Biochemist: The target is an HD domain-containing protein from Vagococcus, possibly just one domain of it: MKAYLTTDVTGDLKQDITELLVAYQYSNVASHSIQVAEEAERLCIRYGLPKEWGYTAGLLHDISVIIPNEERVALCQSYQMVVCEAEKKIPMILHQRLSKLMAVECFQIENKEITGAIECHTTLRANPTTLDLILFIADKIQWDQADSPPYLAGLLLALETSLESAALYFINWMFAQGVLVKHTWAVEAQLWLEHKFV

The starting nanobody, numbered sequentially along its chain, is: QVQLQESGGGLVQPGGSLRLSCAASGRINYGDFNSWFRQAPGKEREFVATADWGDGFTFYADSVQGRFTVSRDNAKNTVYLQMNSLKPEDTAVYYCAIRRMFYFILPPAYWGQGTQVTVSS

Modelled complex:
Amino acid sequence: MKAYLTTDVTGDLKQDITELLVAYQYSNVASHSIQVAEEAERLCIRYGLPKEWGYTAGLLHDISVIIPNEERVALCQSYQMVVCEAEKKIPMILHQRLSKLMAVECFQIENKEITGAIECHTTLRANPTTLDLILFIADKIQWDQADSPPYLAGLLLALETSLESAALYFINWMFAQGVLVKHTWAVEAQLWLEHKFV
Amino acid sequence: QVQLQESGGGLVQPGGSLRLSCAASGRINYGDFNSWFRQAPGKEREFVATADWGDGFTFYADSVQGRFTVSRDNAKNTVYLQMNSLKPEDTAVYYCAIRRMFYFILPPAYWGQGTQVTVSS
Repeated sequence: MKAYLTTDVTGDLKQDITELLVAYQYSNVASHSIQVAEEAERLCIRYGLPKEWGYTAGLLHDISVIIPNEERVALCQSYQMVVCEAEKKIPMILHQRLSKLMAVECFQIENKEITGAIECHTTLRANPTTLDLILFIADKIQWDQADSPPYLAGLLLALETSLESAALYFINWMFAQGVLVKHTWAVEAQLWLEHKFV
Repeated sequence: QVQLQESGGGLVQPGGSLRLSCAASGRINYGDFNSWFRQAPGKEREFVATADWGDGFTFYADSVQGRFTVSRDNAKNTVYLQMNSLKPEDTAVYYCAIRRMFYFILPPAYWGQGTQVTVSS
């Protein structure tokens, strides 16, 4: 994991992740990560969590994009991780699990609330923590394309009810678009969220 | 903001080949996904293939695997779809689209106008 670090880890996390991502030509991901960190910070304040939890999780959530897609499956297997069929077909999905590993090993993040949220920030998971929901939602609000996301108005409306309503709204919208492959964690999250509203 | 222009469509006999181009103007970020979709008359639009503007990731729908190849020219901000061994079932309007990097291929935010491909005798 540390072999991918081509820049110094100084303890100034925002600067450290920015320099690393820029070195790999991912300045757009650095900007996105900062925007997600700021949004997750705002949501933490709103929902009664330490704001630095959301900020830290947002900065690190996409850090593993520096790992080439073709290396991700083998790298995960070297850590004795079980790689599911969705992840084998679309190795990009592994960035959430690899970003969690980088947060722990490369950036010394010990808070399991933070690392757990990073691990499922793309797919969510069943029985999510408040921070899992916050990072998931912040990542969808601060989407990495120009202009507003097509789901944004509906997501923000659902968010007026709860974090869980917003997460379910997005997962339903995403599946309705005809995704290439459904990740097991996203399916389990949808089912868990649906039962919460029964 | 990104604008996309497809070209290279036309009429071709079964077994023939065509090469589609998708020229992008505006900002393209390293790691963005440039995808091809198609829509046949009376059918829903379906995914065909994708390439990234990063480390060279590609992905293909099962129906075109082994017959279609996507490639890119970074200098021209252009993605190509090489279509070989064309079948009448490949007849559709082909769309180019761009989406930022996500674990699921979410609907692209930016679409071209489409180019017609017709495979018939």

Structural biologist: Every structure and outcome here is computed, with each effect inferred by comparing predicted interfaces rather than measured.

Biochemist: What does the swap M101N do in the binder's CDR3?

Structural biologist: It is predicted to bind more tightly. Methionine rests against target Y26 and V65, while asparagine only grazes Y26, N28 and V29. Binder D55 also no longer sits near the like-charged target E70. The site may prefer a polar side chain, though the contacts give no clear explanation. This becomes the parent sequence.

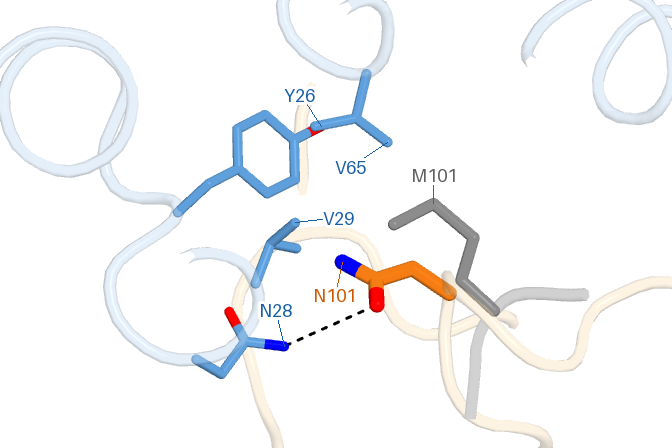
M101N beside target Y26, N28, V29 and V65, with the old side chain gray, the new one orange and target residues blue. These views use one predicted model apiece and draw its polar contacts as dashes; a bond that most other predictions lack is treated as absent in the text.

Biochemist: How about F57P in CDR2, with F102Y, A109G and Y110F in CDR3?

Structural biologist: That variant is far less likely to bind, by the model. In the parent, F57 lies against target N69, P91 and M92, F102 meets D62, A109 meets W143 and Y110 brushes Q145. The variant has no reliable placement, so no single swap can be blamed.

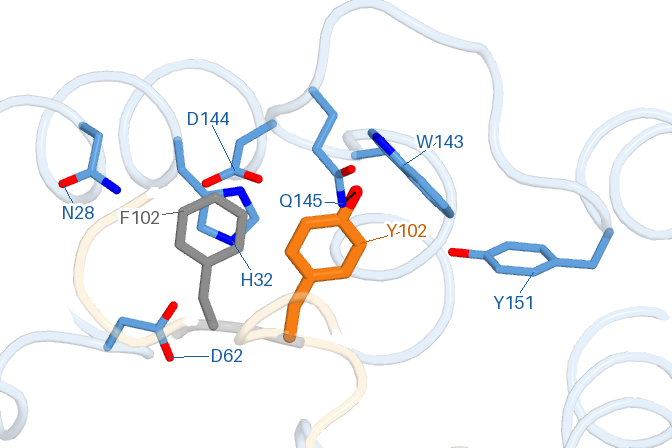
F102Y among target N28, H32, D62, W143, D144 and Q145.

Biochemist: And R99Y with F102V, both in CDR3?

Structural biologist: The modelled interaction gets stronger. Y99 skims target L180, where arginine has no steady partner, and V102 trades phenylalanine's contact with target D62 for light touches on V65 and M92. Binder Y103 now hydrogen-bonds to that D62, and binder L106 replaces A109 against target W143. The smaller valine may let the loop resettle, but the swaps aren't separated. Both join the parent sequence.

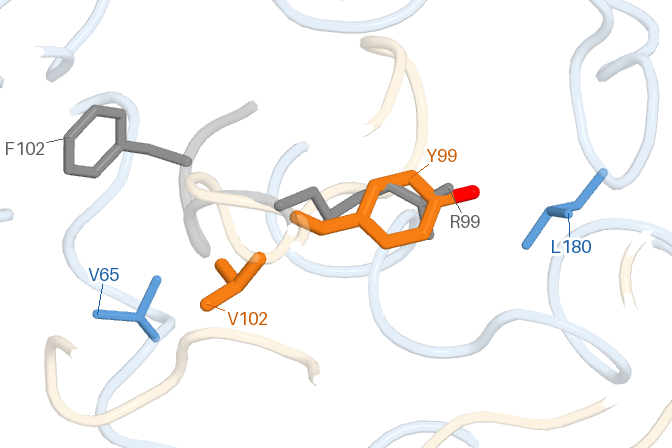
F102V and R99Y near target V65 and L180, with the old binder laid onto the new pose.

Biochemist: What happens with D55L in CDR2?

Structural biologist: It comes out far behind in the prediction. The aspartate hydrogen-bonds to the backbone of target N69, despite lying near the negative E70. With leucine, the model cannot place the binder confidently. A greasy side chain probably suits this polar spot poorly.

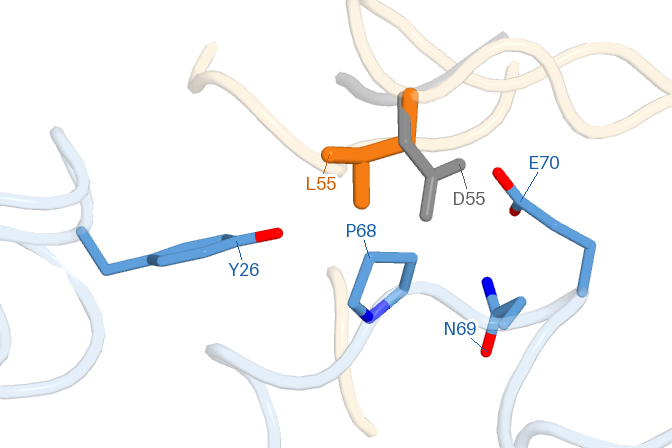
D55L near target Y26, P68, N69 and E70.

Biochemist: And F57I, in the same loop?

Structural biologist: Expect a much weaker binder. Phenylalanine spans target N69, E70, P91 and M92, whereas isoleucine reaches only N69. A short, branched side chain apparently cannot cover the surface that the flat ring does.

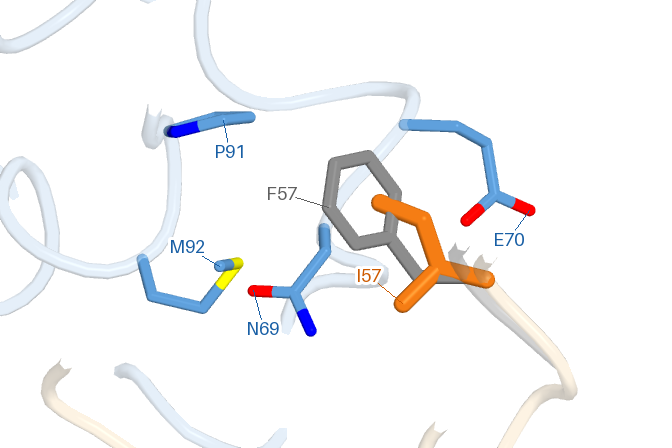
F57I with target N69, E70, P91 and M92.

Biochemist: Take F57W together with V102P, Y103W and P107L in CDR3.

Structural biologist: Predicted binding is much weaker. W57 touches target N69, I90 and P91, giving up E70 and M92. P102 settles against target M92, and L107 adds Q177 to proline's contact with W173. W103 moves to target T122, K140 and F170, without tyrosine's D62 hydrogen bond or H95 contact. Any of these could contribute.

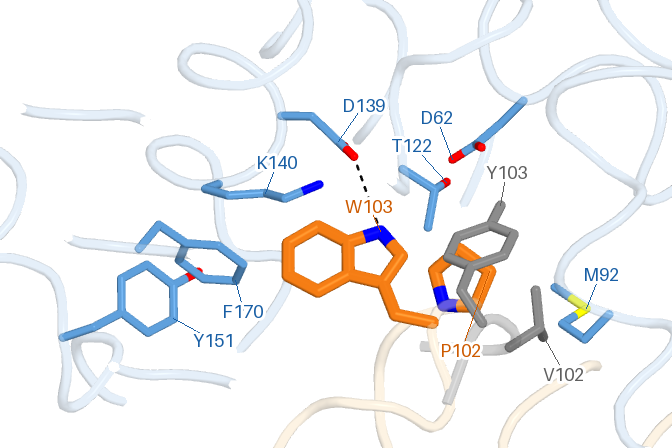
Y103W and V102P with target D62, M92, T122, K140 and F170.

Biochemist: What about F59Q in CDR2?

Structural biologist: The predicted binding is essentially unchanged. Phenylalanine leans on target K89 and I90, while glutamine hydrogen-bonds to the K89 backbone. One interaction seems to compensate for the other, and the parent sequence keeps F59.

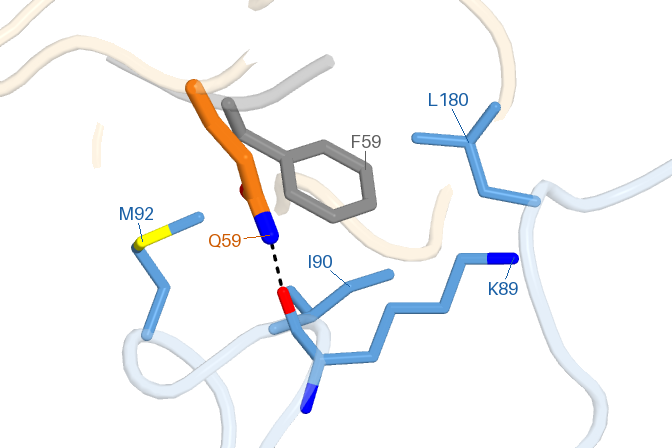
F59Q near target K89, I90, M92 and L180.

Biochemist: And A109L in CDR3?

Structural biologist: The modelled interaction gets weaker. Alanine just brushes target Q145, and leucine presses against both W143 and Q145. However, binder Y103 loses target D62 and H95, and binder L106 loses W143. The added bulk may displace the rest of the loop.

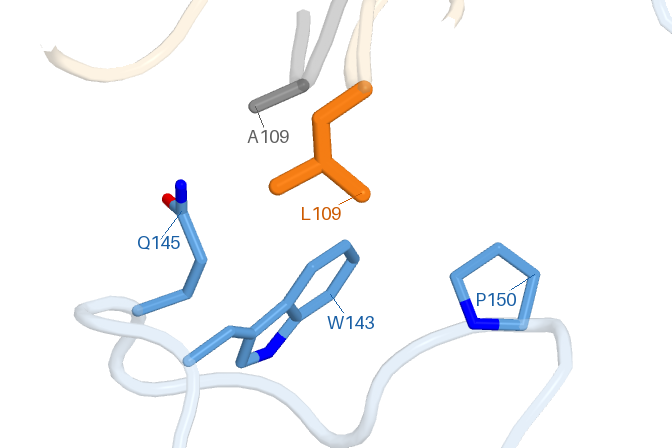
A109L beside target W143, Q145 and P150.

Biochemist: Next is Y30K in CDR1, with F59I, N101K and Y103S.

Structural biologist: This one is more likely to bind, by the model. K30 keeps tyrosine's contacts with target Q25 and Y26 and adds a hydrogen bond to the Y24 backbone. I59 covers target I90 and M92 instead of K89 and I90. Where asparagine only skims target H32 and Q145, K101 hydrogen-bonds to H32 and forms a salt bridge with D139.

S103 gives up the bond to target D62 and sits loosely by H95 and T122, while binder L106 leaves target W143. The lysines' new bonds plausibly outweigh those losses, but credit belongs to the set. All four enter the parent sequence.

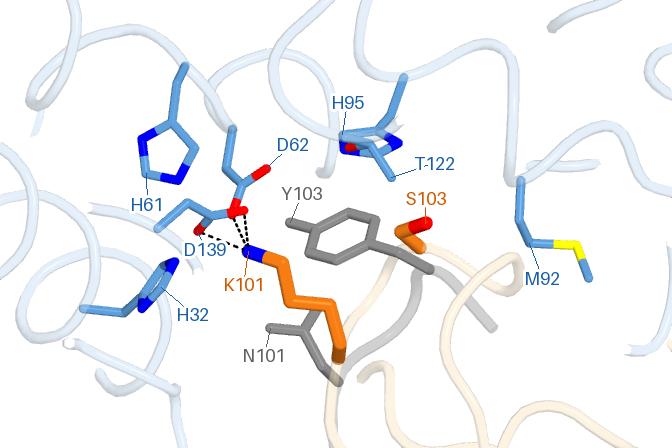
Y103S and N101K with target H32, D62, H95, T122 and D139.

Biochemist: What of N29F in CDR1 with F104I in CDR3?

Structural biologist: The prediction stays about level. Either residue at 29 touches target N28, and I104 covers target I90, M92 and L180 as phenylalanine does, though binder I105 loses target M174. That hydrophobic patch seems to accept either side chain. The parent sequence stays.

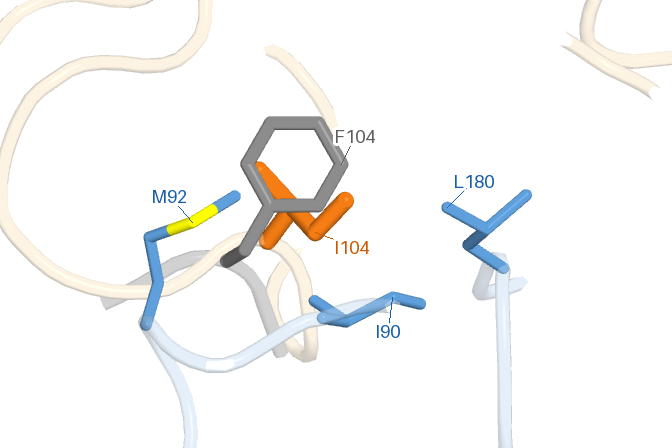
F104I against target I90, M92 and L180.

Biochemist: How do N29L and G31W in CDR1 fare with I59Q and L106M?

Structural biologist: They fall far behind in the prediction. L29 retains target N28, and Q59 exchanges target I90 and M92 for K89 and its backbone. M106 adds target W143 to F170. Glycine 31 hardly reaches target Y26, but tryptophan meets Y26, V29, D62 and V65, while binder V102 loses V65. Crowding is possible, though no swap is isolated.

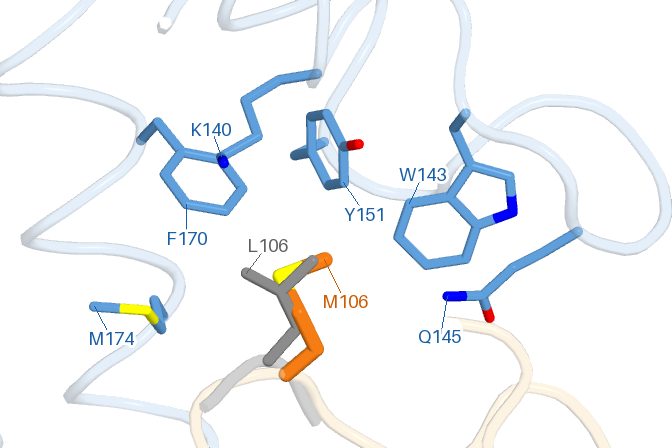
L106M near target K140, W143, F170 and M174.

Biochemist: And D55S, I59V, F104S and A109V together?

Structural biologist: The modelled interaction weakens sharply. S55 avoids the like charge of target E70 but finds no steady partner. V59 shifts from target M92 to K89, keeping I90, and V109 retains target W143. S104 abandons target I90, M92 and L180, only grazing H95. Uncovering that hydrophobic patch is a plausible cost, although four things change.

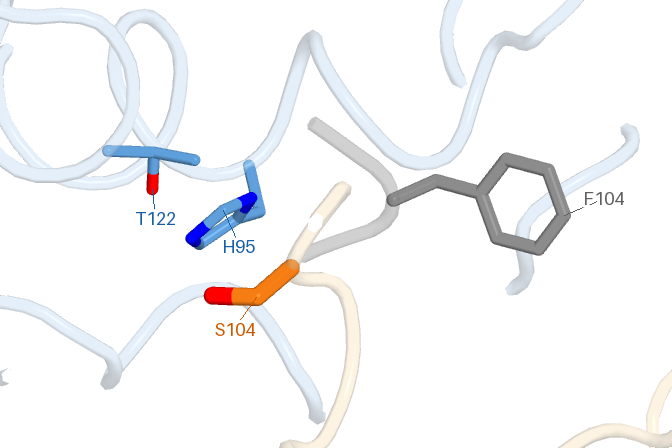
F104S near target H95 and T122, with the old binder laid onto the new pose.

Biochemist: What does F57L do alone?

Structural biologist: It is expected to be a weaker binder. Leucine keeps target N69, P91 and M92 but loses E70, and binder D55 regains its bond to the N69 backbone. Hydrophobicity alone seems insufficient here, so the ring's shape probably matters.

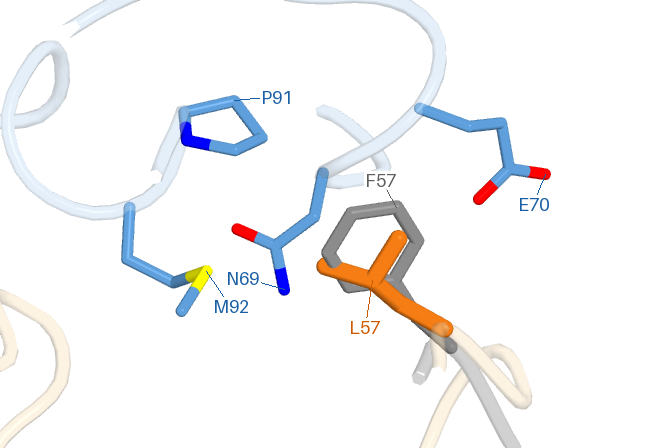
F57L with target N69, E70, P91 and M92.

Biochemist: Consider F33L in CDR1, with D55N, S103N and F104G.

Structural biologist: The model makes binding much less likely. L33 still meets target M92, N55 leaves target E70 without gaining a partner, and N103 sits more snugly against target H95 and T122. G104 only skims the patch that phenylalanine covers. Binder K30 and V102 also lose target Q25 and V65, respectively. This again suggests that 104 needs bulk, without proving it.

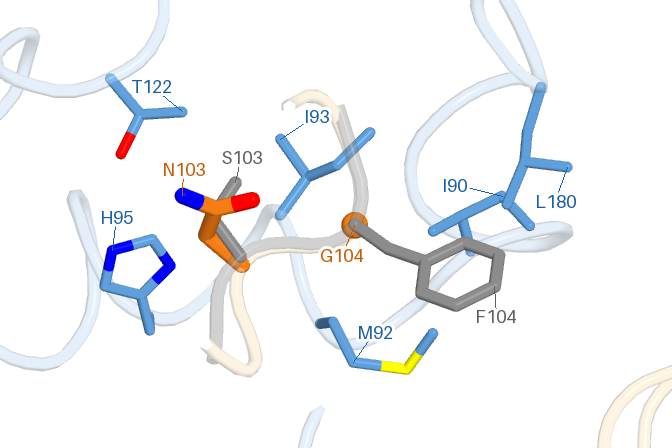
S103N and F104G with target I90, M92, H95, T122 and L180.

Biochemist: And P107T in CDR3?

Structural biologist: It is predicted to bind more weakly. Proline nestles against target W173 and Q177, while threonine meets M174 and the binder shifts position. Binder D52 and D55 gain hydrogen bonds to target N69, but K101 loses both target H32 and D139. Proline's rigidity may hold the loop in register.

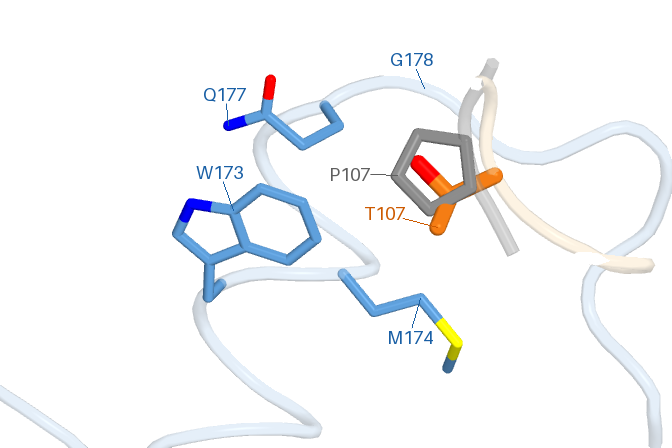
P107T near target W173, M174 and Q177.

Biochemist: What about G31N with F57W?

Structural biologist: The pair comes out behind in the prediction. N31 makes firmer contact with target Y26 and hydrogen-bonds to N28, and W57 keeps all of phenylalanine's partners. Yet binder K30 loses target Q25, I59 loses M92, and K101 loses its salt bridge to D139. Either larger side chain might be disturbing the fit.

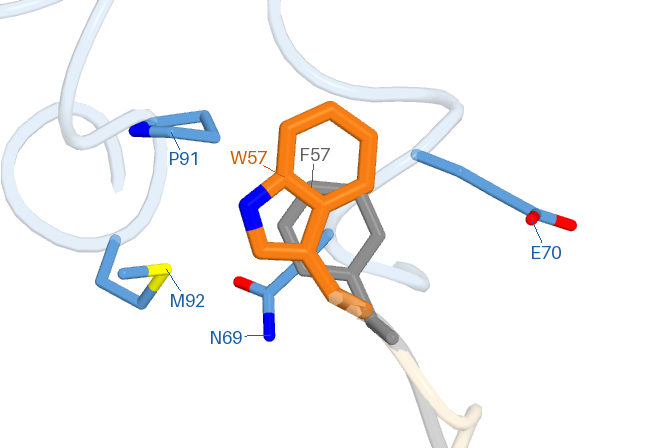
F57W with target N69, E70, P91 and M92.

Biochemist: Which design is best overall, and what does this target want?

Structural biologist: The best carries Y30K, F59I, R99Y, M101K, F102V and Y103S: QVQLQESGGGLVQPGGSLRLSCAASGRINKGDFNSWFRQAPGKEREFVATADWGDGFTIYADSVQGRFTVSRDNAKNTVYLQMNSLKPEDTAVYYCAIYRKVSFILPPAYWGQGTQVTVSS

It is predicted to bind far more tightly than the start, with moderate confidence in the interface.

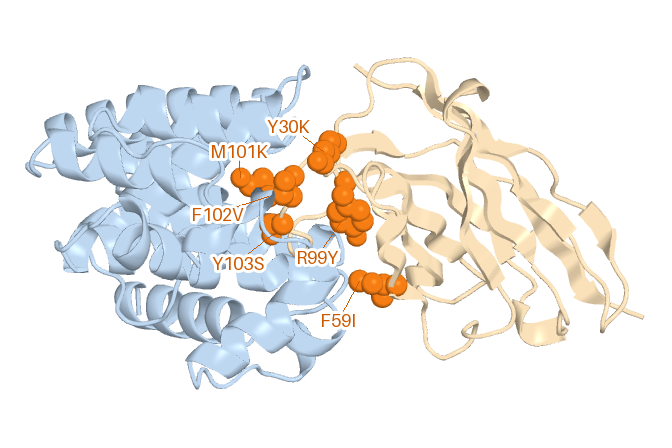
The final complex, target pale blue and binder pale orange, with side chains that differ from the start as orange spheres.

Structural biologist: The predictions favor hydrophobic cover around target I90, P91 and M92: phenylalanine at binder 57, a large nonpolar residue at 104, and support from F33 and I59, though 59 also tolerates glutamine. They favor proline at 107 against target W173 and Q177, with binder I105 and L106 covering target M174 and F170.

At the polar sites, the favored combination has binder K101 reaching target H32 and D139, and K30 reaching the Y24 backbone, alongside compact residues at 102 and 103. Those choices are supported as groups rather than singly.

The predictions argue against leucine at binder 55 or 109 and aliphatic residues at 57. More tentatively, they disfavor shrinking 104 or enlarging G31. Extra local contacts tend not to help when the rest of CDR3 loses its partners.